Student: The target is a FeoA family protein from Sporomusaceae.

Target sequence: MVKPVPIVRLKKGNMVRVVRLLLSSEDSHLRKMAAFGILPGVLIKILQTYPVFVLEVGYTQIALDFEIAKNIIVTLE

Starting minibinder: SGEQKKAIEEIEKLIKEIAEKAKEQGRSSQAADQMRKVLARLKASEGQDPEEWKEQASGALESLEILKKLQQ

Every structure and outcome here comes from computational prediction, with nothing measured in the laboratory.

The first variant is L70→T. In binder helix 3, L70 rests against target R31 and forms a backbone hydrogen bond with it. What happens?

Tutor: Predicted binding is much stronger, and this becomes the current lead. T70 keeps both interactions and adds target L30. Binder L67 gains target A34, binder R41 shifts from target G41 and L43 onto R17, and binder Q56 leaves R17. In this design, the shorter side chain may let the helices settle differently.

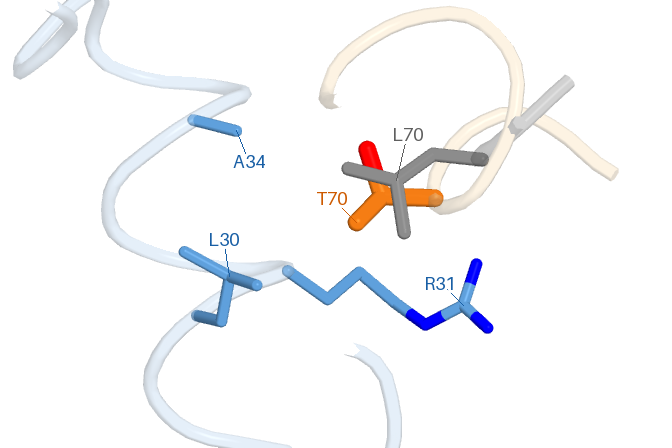
L70→T beside target L30, R31 and A34, with the old side chain gray, the new one orange and target residues blue. Only one of the repeated predictions is pictured each time, with dashes for its possible hydrogen bonds; the description keeps to bonds found in a majority of the models.

Student: What about Q34→V/Q71→M? Q34, in helix 2, lies against target V42 and V57, while Q71 grazes target R31.

Tutor: The pair is expected to hurt greatly. No reliable bound arrangement emerges. Valine may lack glutamine's reach, but neither substitution can be blamed alone.

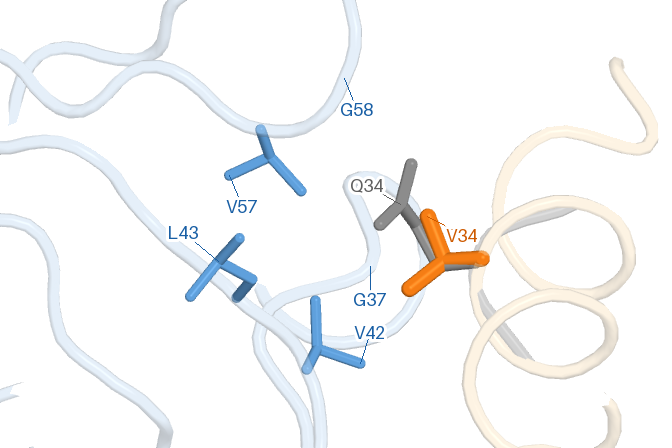
Q34→V overlaid on the earlier design's pose, near target V42 and V57.

Student: In Q30→S/T70→L, leucine returns beside target L30 and R31. Binder Q30, in helix 2, hydrogen-bonds to target T60. How does this fare?

Tutor: The predicted effect is strongly negative. S30 bonds to the backbone of target A35 instead, and the packing gained with T70 disappears. Either change could contribute.

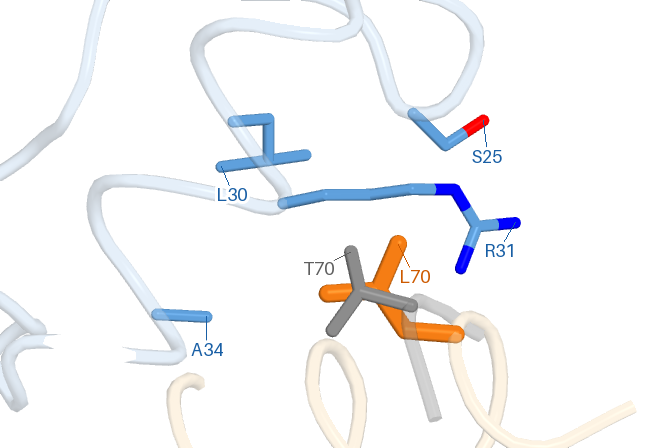
T70→L near target L30, R31 and A34.

Student: And R41→Q? This helix 2 arginine sits against target R17, another positive charge.

Tutor: Predicted binding is much weaker. Q41 hydrogen-bonds to target R17 and removes the like-charge pairing, so the contacts don't explain the loss.

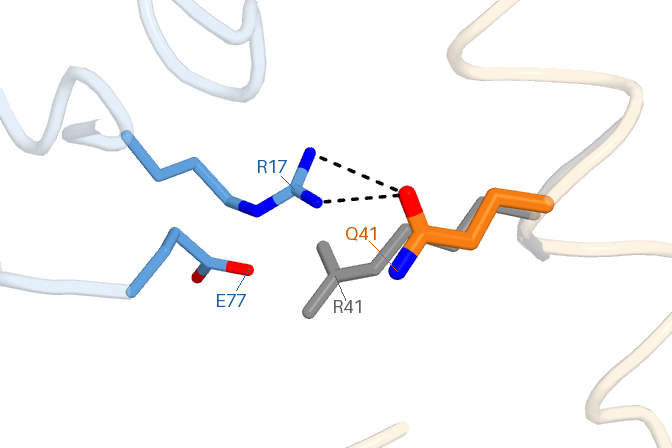
R41→Q with target R17 and E77.

Student: E55→M changes a helix 3 residue with no persistent target contact. Does it matter?

Tutor: It is predicted to be highly deleterious. M55 has no lasting contact either, leaving the cause unclear.

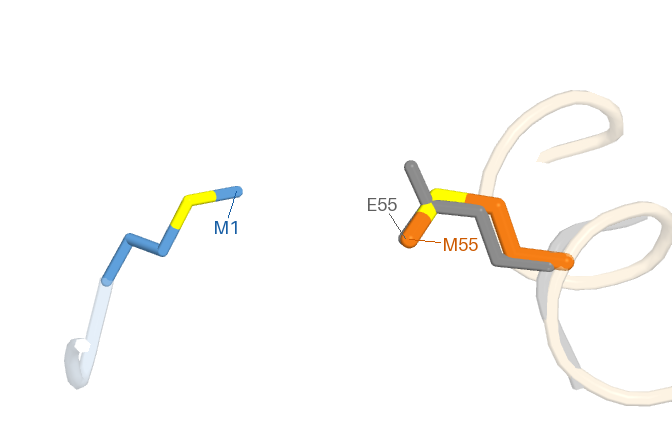
E55→M shown with target M1.

Student: Next is G59→R/T70→I. In helix 3, G59 just brushes target P40, and T70 touches target L30 and R31.

Tutor: This is predicted to be beneficial, and both substitutions enter the current lead. R59 packs against target V19 and P40, I70 retains the target R31 interactions, and binder Q34 gains target G37. Arginine's long aliphatic stem may cover nonpolar surface that glycine leaves bare, though the credit belongs to the pair.

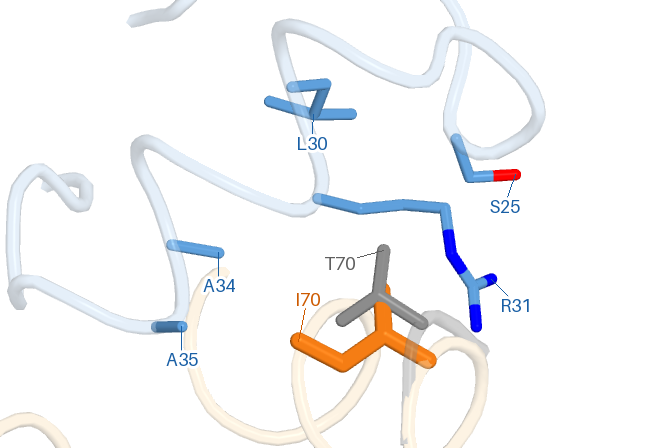
T70→I beside target L30, R31 and A34.

Student: What of A31→M/R59→Y? Binder A31 lightly touches target A34, A35, G37 and L39, while R59 covers target V19 and P40.

Tutor: Together they are expected to hurt badly. The binder cannot be placed with confidence. Methionine may crowd a tight space, or tyrosine may fit poorly where flexible arginine lies.

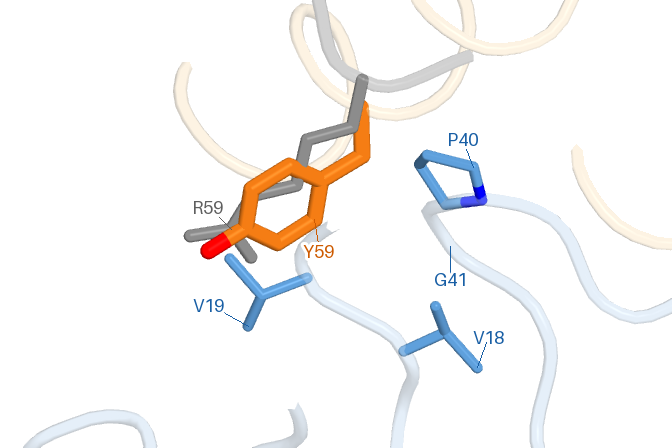
R59→Y near target V19 and P40.

Student: How about Q4→E/I70→L? Q4, in helix 1, has no regular target partner, and I70 contacts target R31.

Tutor: The pair is predicted to be neutral, so the current lead stays. E4 also lacks a partner, and L70 preserves the packing and backbone bond, which may be why little changes.

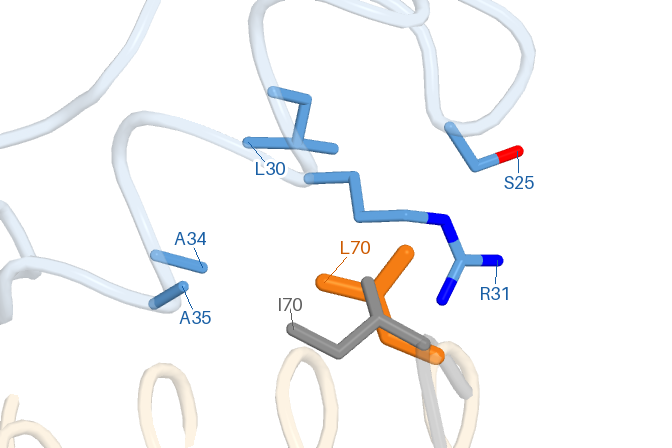
I70→L with target L30, R31 and A34.

Student: Q30→F replaces a glutamine that now leans on target F36 and hydrogen-bonds to target T60 and the F36 and V57 backbones. What follows?

Tutor: Predicted binding is about the same, and Q30 stays. The ring lies against target F36, V57, Y59 and T60, while the binder loses packing at target G37 and A34. Nonpolar contact plausibly compensates for the lost hydrogen bonds.

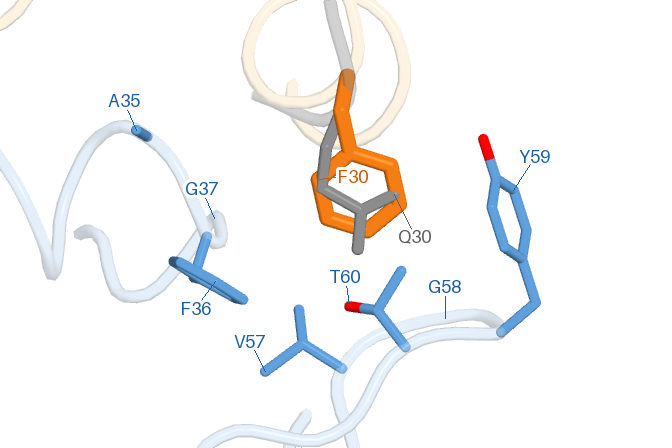
Q30→F among target F36, V57, Y59 and T60.

Student: And R59→L/I66→K? R59 meets target V19 and P40, and I66, further along helix 3, rests on target L39.

Tutor: The predicted effect is sharply negative. There is no dependable model of the complex. A charge against target L39 could be costly, as could shortening binder residue 59.

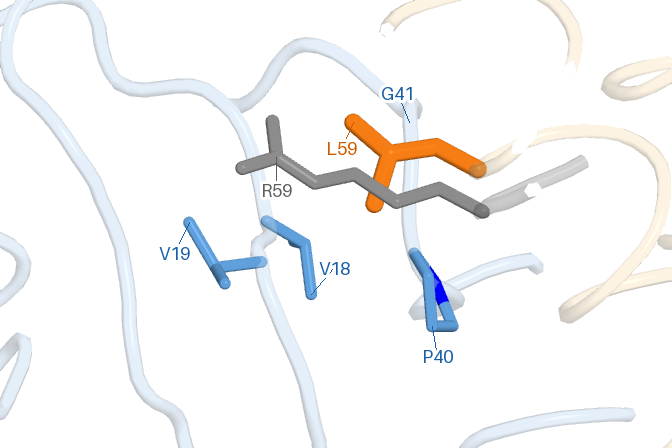
R59→L beside target V19 and P40.

Student: What does I70→L do alone, at the contact with target R31?

Tutor: It is predicted to be neutral and is not kept. L70 makes the same contacts, and binder E62 gains a salt bridge to target R20 without evident benefit. Leucine's earlier disadvantage against threonine may depend on the surrounding sequence.

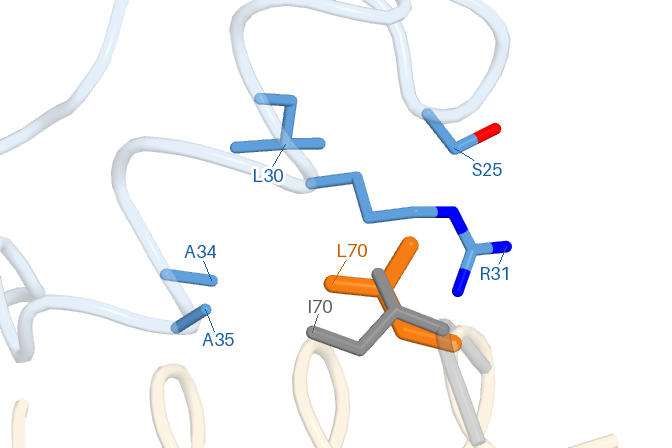
I70→L near target L30, R31 and A34.

Student: Consider I66→F/I70→V. These isoleucines touch target L39 and R31, respectively.

Tutor: Predicted binding is far weaker, with no trustworthy placement of the binder. Phenylalanine may be too bulky beside target L39, but valine's share is unknown.

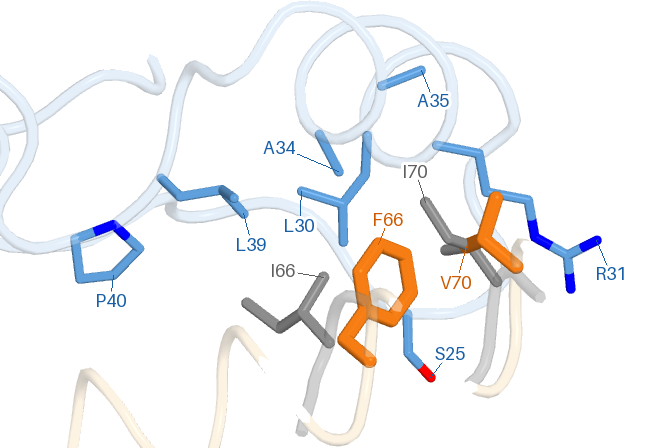
I66→F/I70→V with target R31, L39 and P40.

Student: What about E62→D/K69→E? In helix 3, E62 lies against target P40, and K69 skims target S25 and R31.

Tutor: The predicted effect is negligible, and neither is carried forward. D62 largely withdraws from target P40, while E69 hydrogen-bonds to target S25. These changes may cancel, or both may matter little.

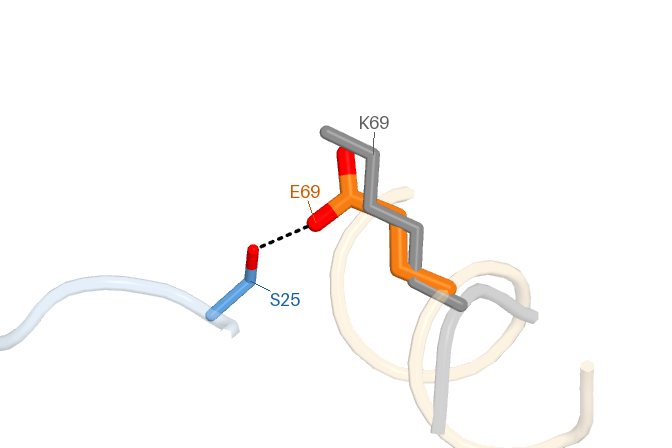
K69→E beside target S25.

Student: S63→G alters a helix 3 serine that touches target L39 and hydrogen-bonds to the backbone of target P40. What is expected?

Tutor: It is expected to hurt a great deal. G63 scarcely reaches either residue, although binder M35 gains contact with target L39. Losing the hydroxyl's bond probably matters, and glycine may also loosen the helix.

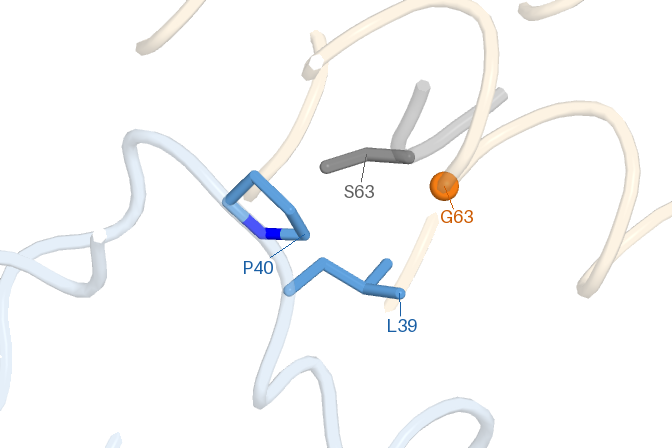
S63→G near target L39 and P40.

Student: And S63→F, at that same contact with target L39 and P40?

Tutor: That is predicted to be severely deleterious. No convincing complex forms in the model. The ring cannot supply serine's hydrogen bond and probably lacks room.

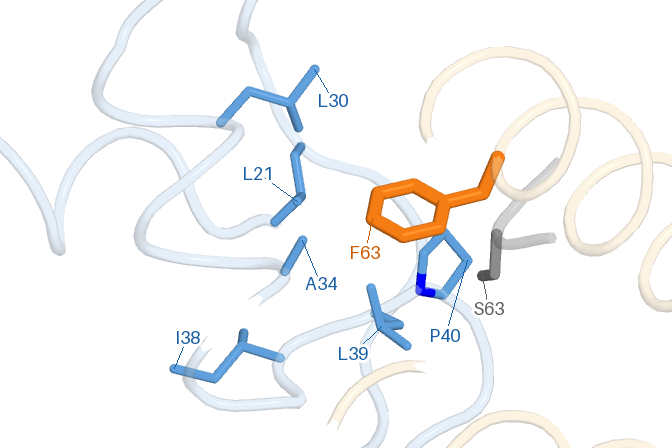
S63→F among target L30, I38, L39 and P40.

Student: S63→I/Q72→E changes the serine at target L39 and P40 along with a loop residue lacking stable contacts. How does it do?

Tutor: Predicted binding is much weaker, and the binder's position is uncertain. The other substitutions at 63 make serine's loss the likelier cause, though Q72→E is not tested separately.

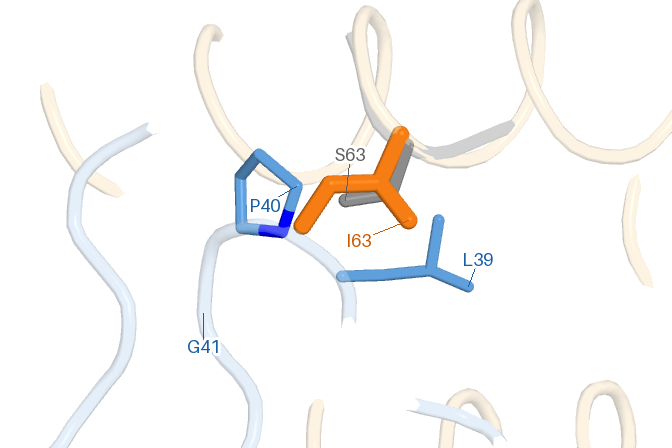
S63→I overlaid on the earlier design's pose, with target L39, P40 and G41.

Student: What about A31→L/Q34→A in helix 2? Binder A31 grazes target A34, A35, G37 and L39, and Q34 lies across target G37, V42 and V57.

Tutor: The predicted effect is large and negative. With no reliable structure, crowding at 31 and lost packing at 34 both remain possible explanations.

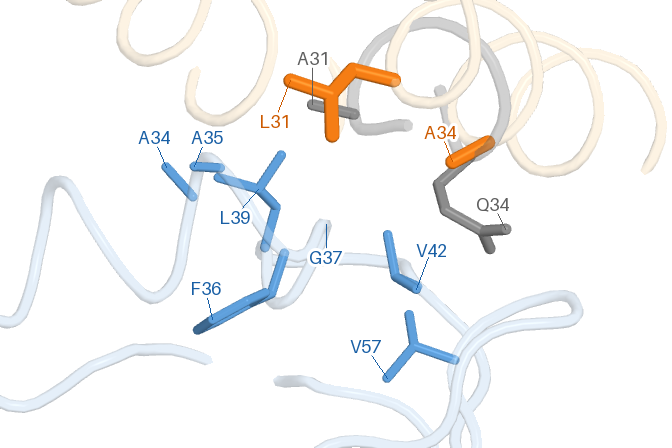
A31→L/Q34→A near target G37, L39, V42 and V57.

Student: Then Q30→F/R59→I? Q30 bonds to target F36, V57 and T60, while R59 spans target V19 and P40.

Tutor: This is expected to hurt. F30 packs around target F36, but I59 reaches only target P40, losing V19. Since Q30→F alone appears neutral, the shorter residue at 59 is the likely cause.

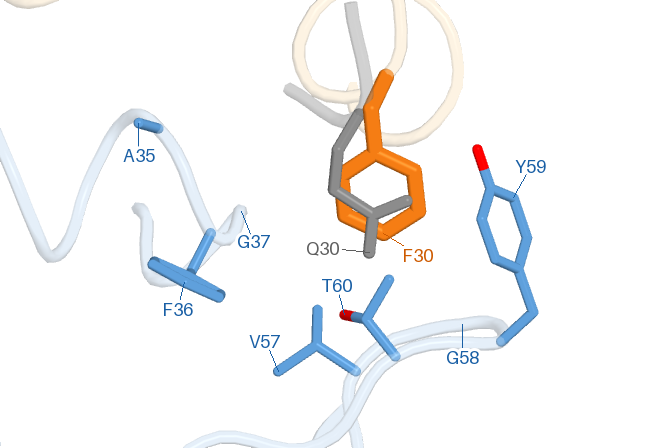
Q30→F beside target F36, G37, V57, Y59 and T60.

Student: And E62→I/I70→W? E62 contacts target P40, and I70 contacts target R31.

Tutor: The pair is predicted to be strongly deleterious. The binding geometry is unresolved. Tryptophan may be too large for the site, though replacing glutamate could also contribute.

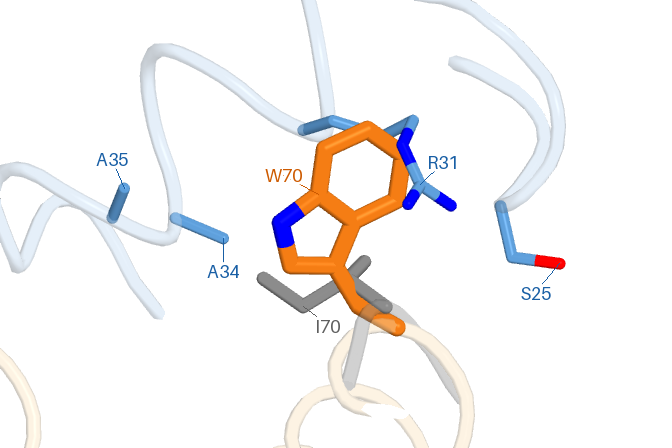
I70→W overlaid on the earlier design's pose, near target R31, A34 and A35.

Student: Which design is best overall?

Tutor: The current lead, which carries G59→R/L70→I relative to the start and has much stronger predicted binding.

Final sequence: SGEQKKAIEEIEKLIKEIAEKAKEQGRSSQAADQMRKVLARLKASEGQDPEEWKEQASRALESLEILKKIQQ

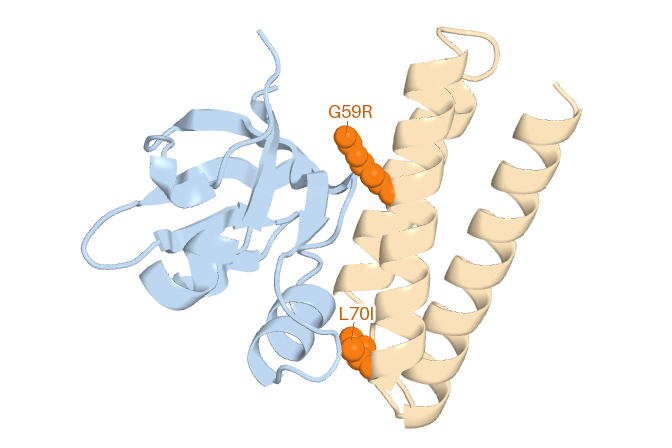
The final complex, with the target pale blue, the binder pale orange and the G59→R/L70→I side chains as orange spheres.

Student: What does this target want from a binder?

Tutor: The predictions favor helices 2 and 3 covering the largely nonpolar surface around target L39, P40 and V42. Binder Q34, V38, I66 and L67 supply packing, though V38 and L67 are never varied. The clearest preference is for serine at binder position 63, small and able to hydrogen-bond to the backbone of target P40.

Elsewhere on the binder, they favor a long arginine at 59, reaching target V19 and P40, and a moderately sized residue at 70 against target R31. Threonine beats leucine there in the starting design, while isoleucine and leucine are comparable alongside R59. Position 30 accepts either hydrogen-bonding glutamine or aromatic phenylalanine.

The predictions argue against replacing binder S63, and against R41→Q and E55→M, whose costs the contacts don't explain. More tentatively, because the evidence comes from paired substitutions, they disfavor bulk at 31, shorter side chains at 34, lysine or phenylalanine at 66, and tryptophan at 70.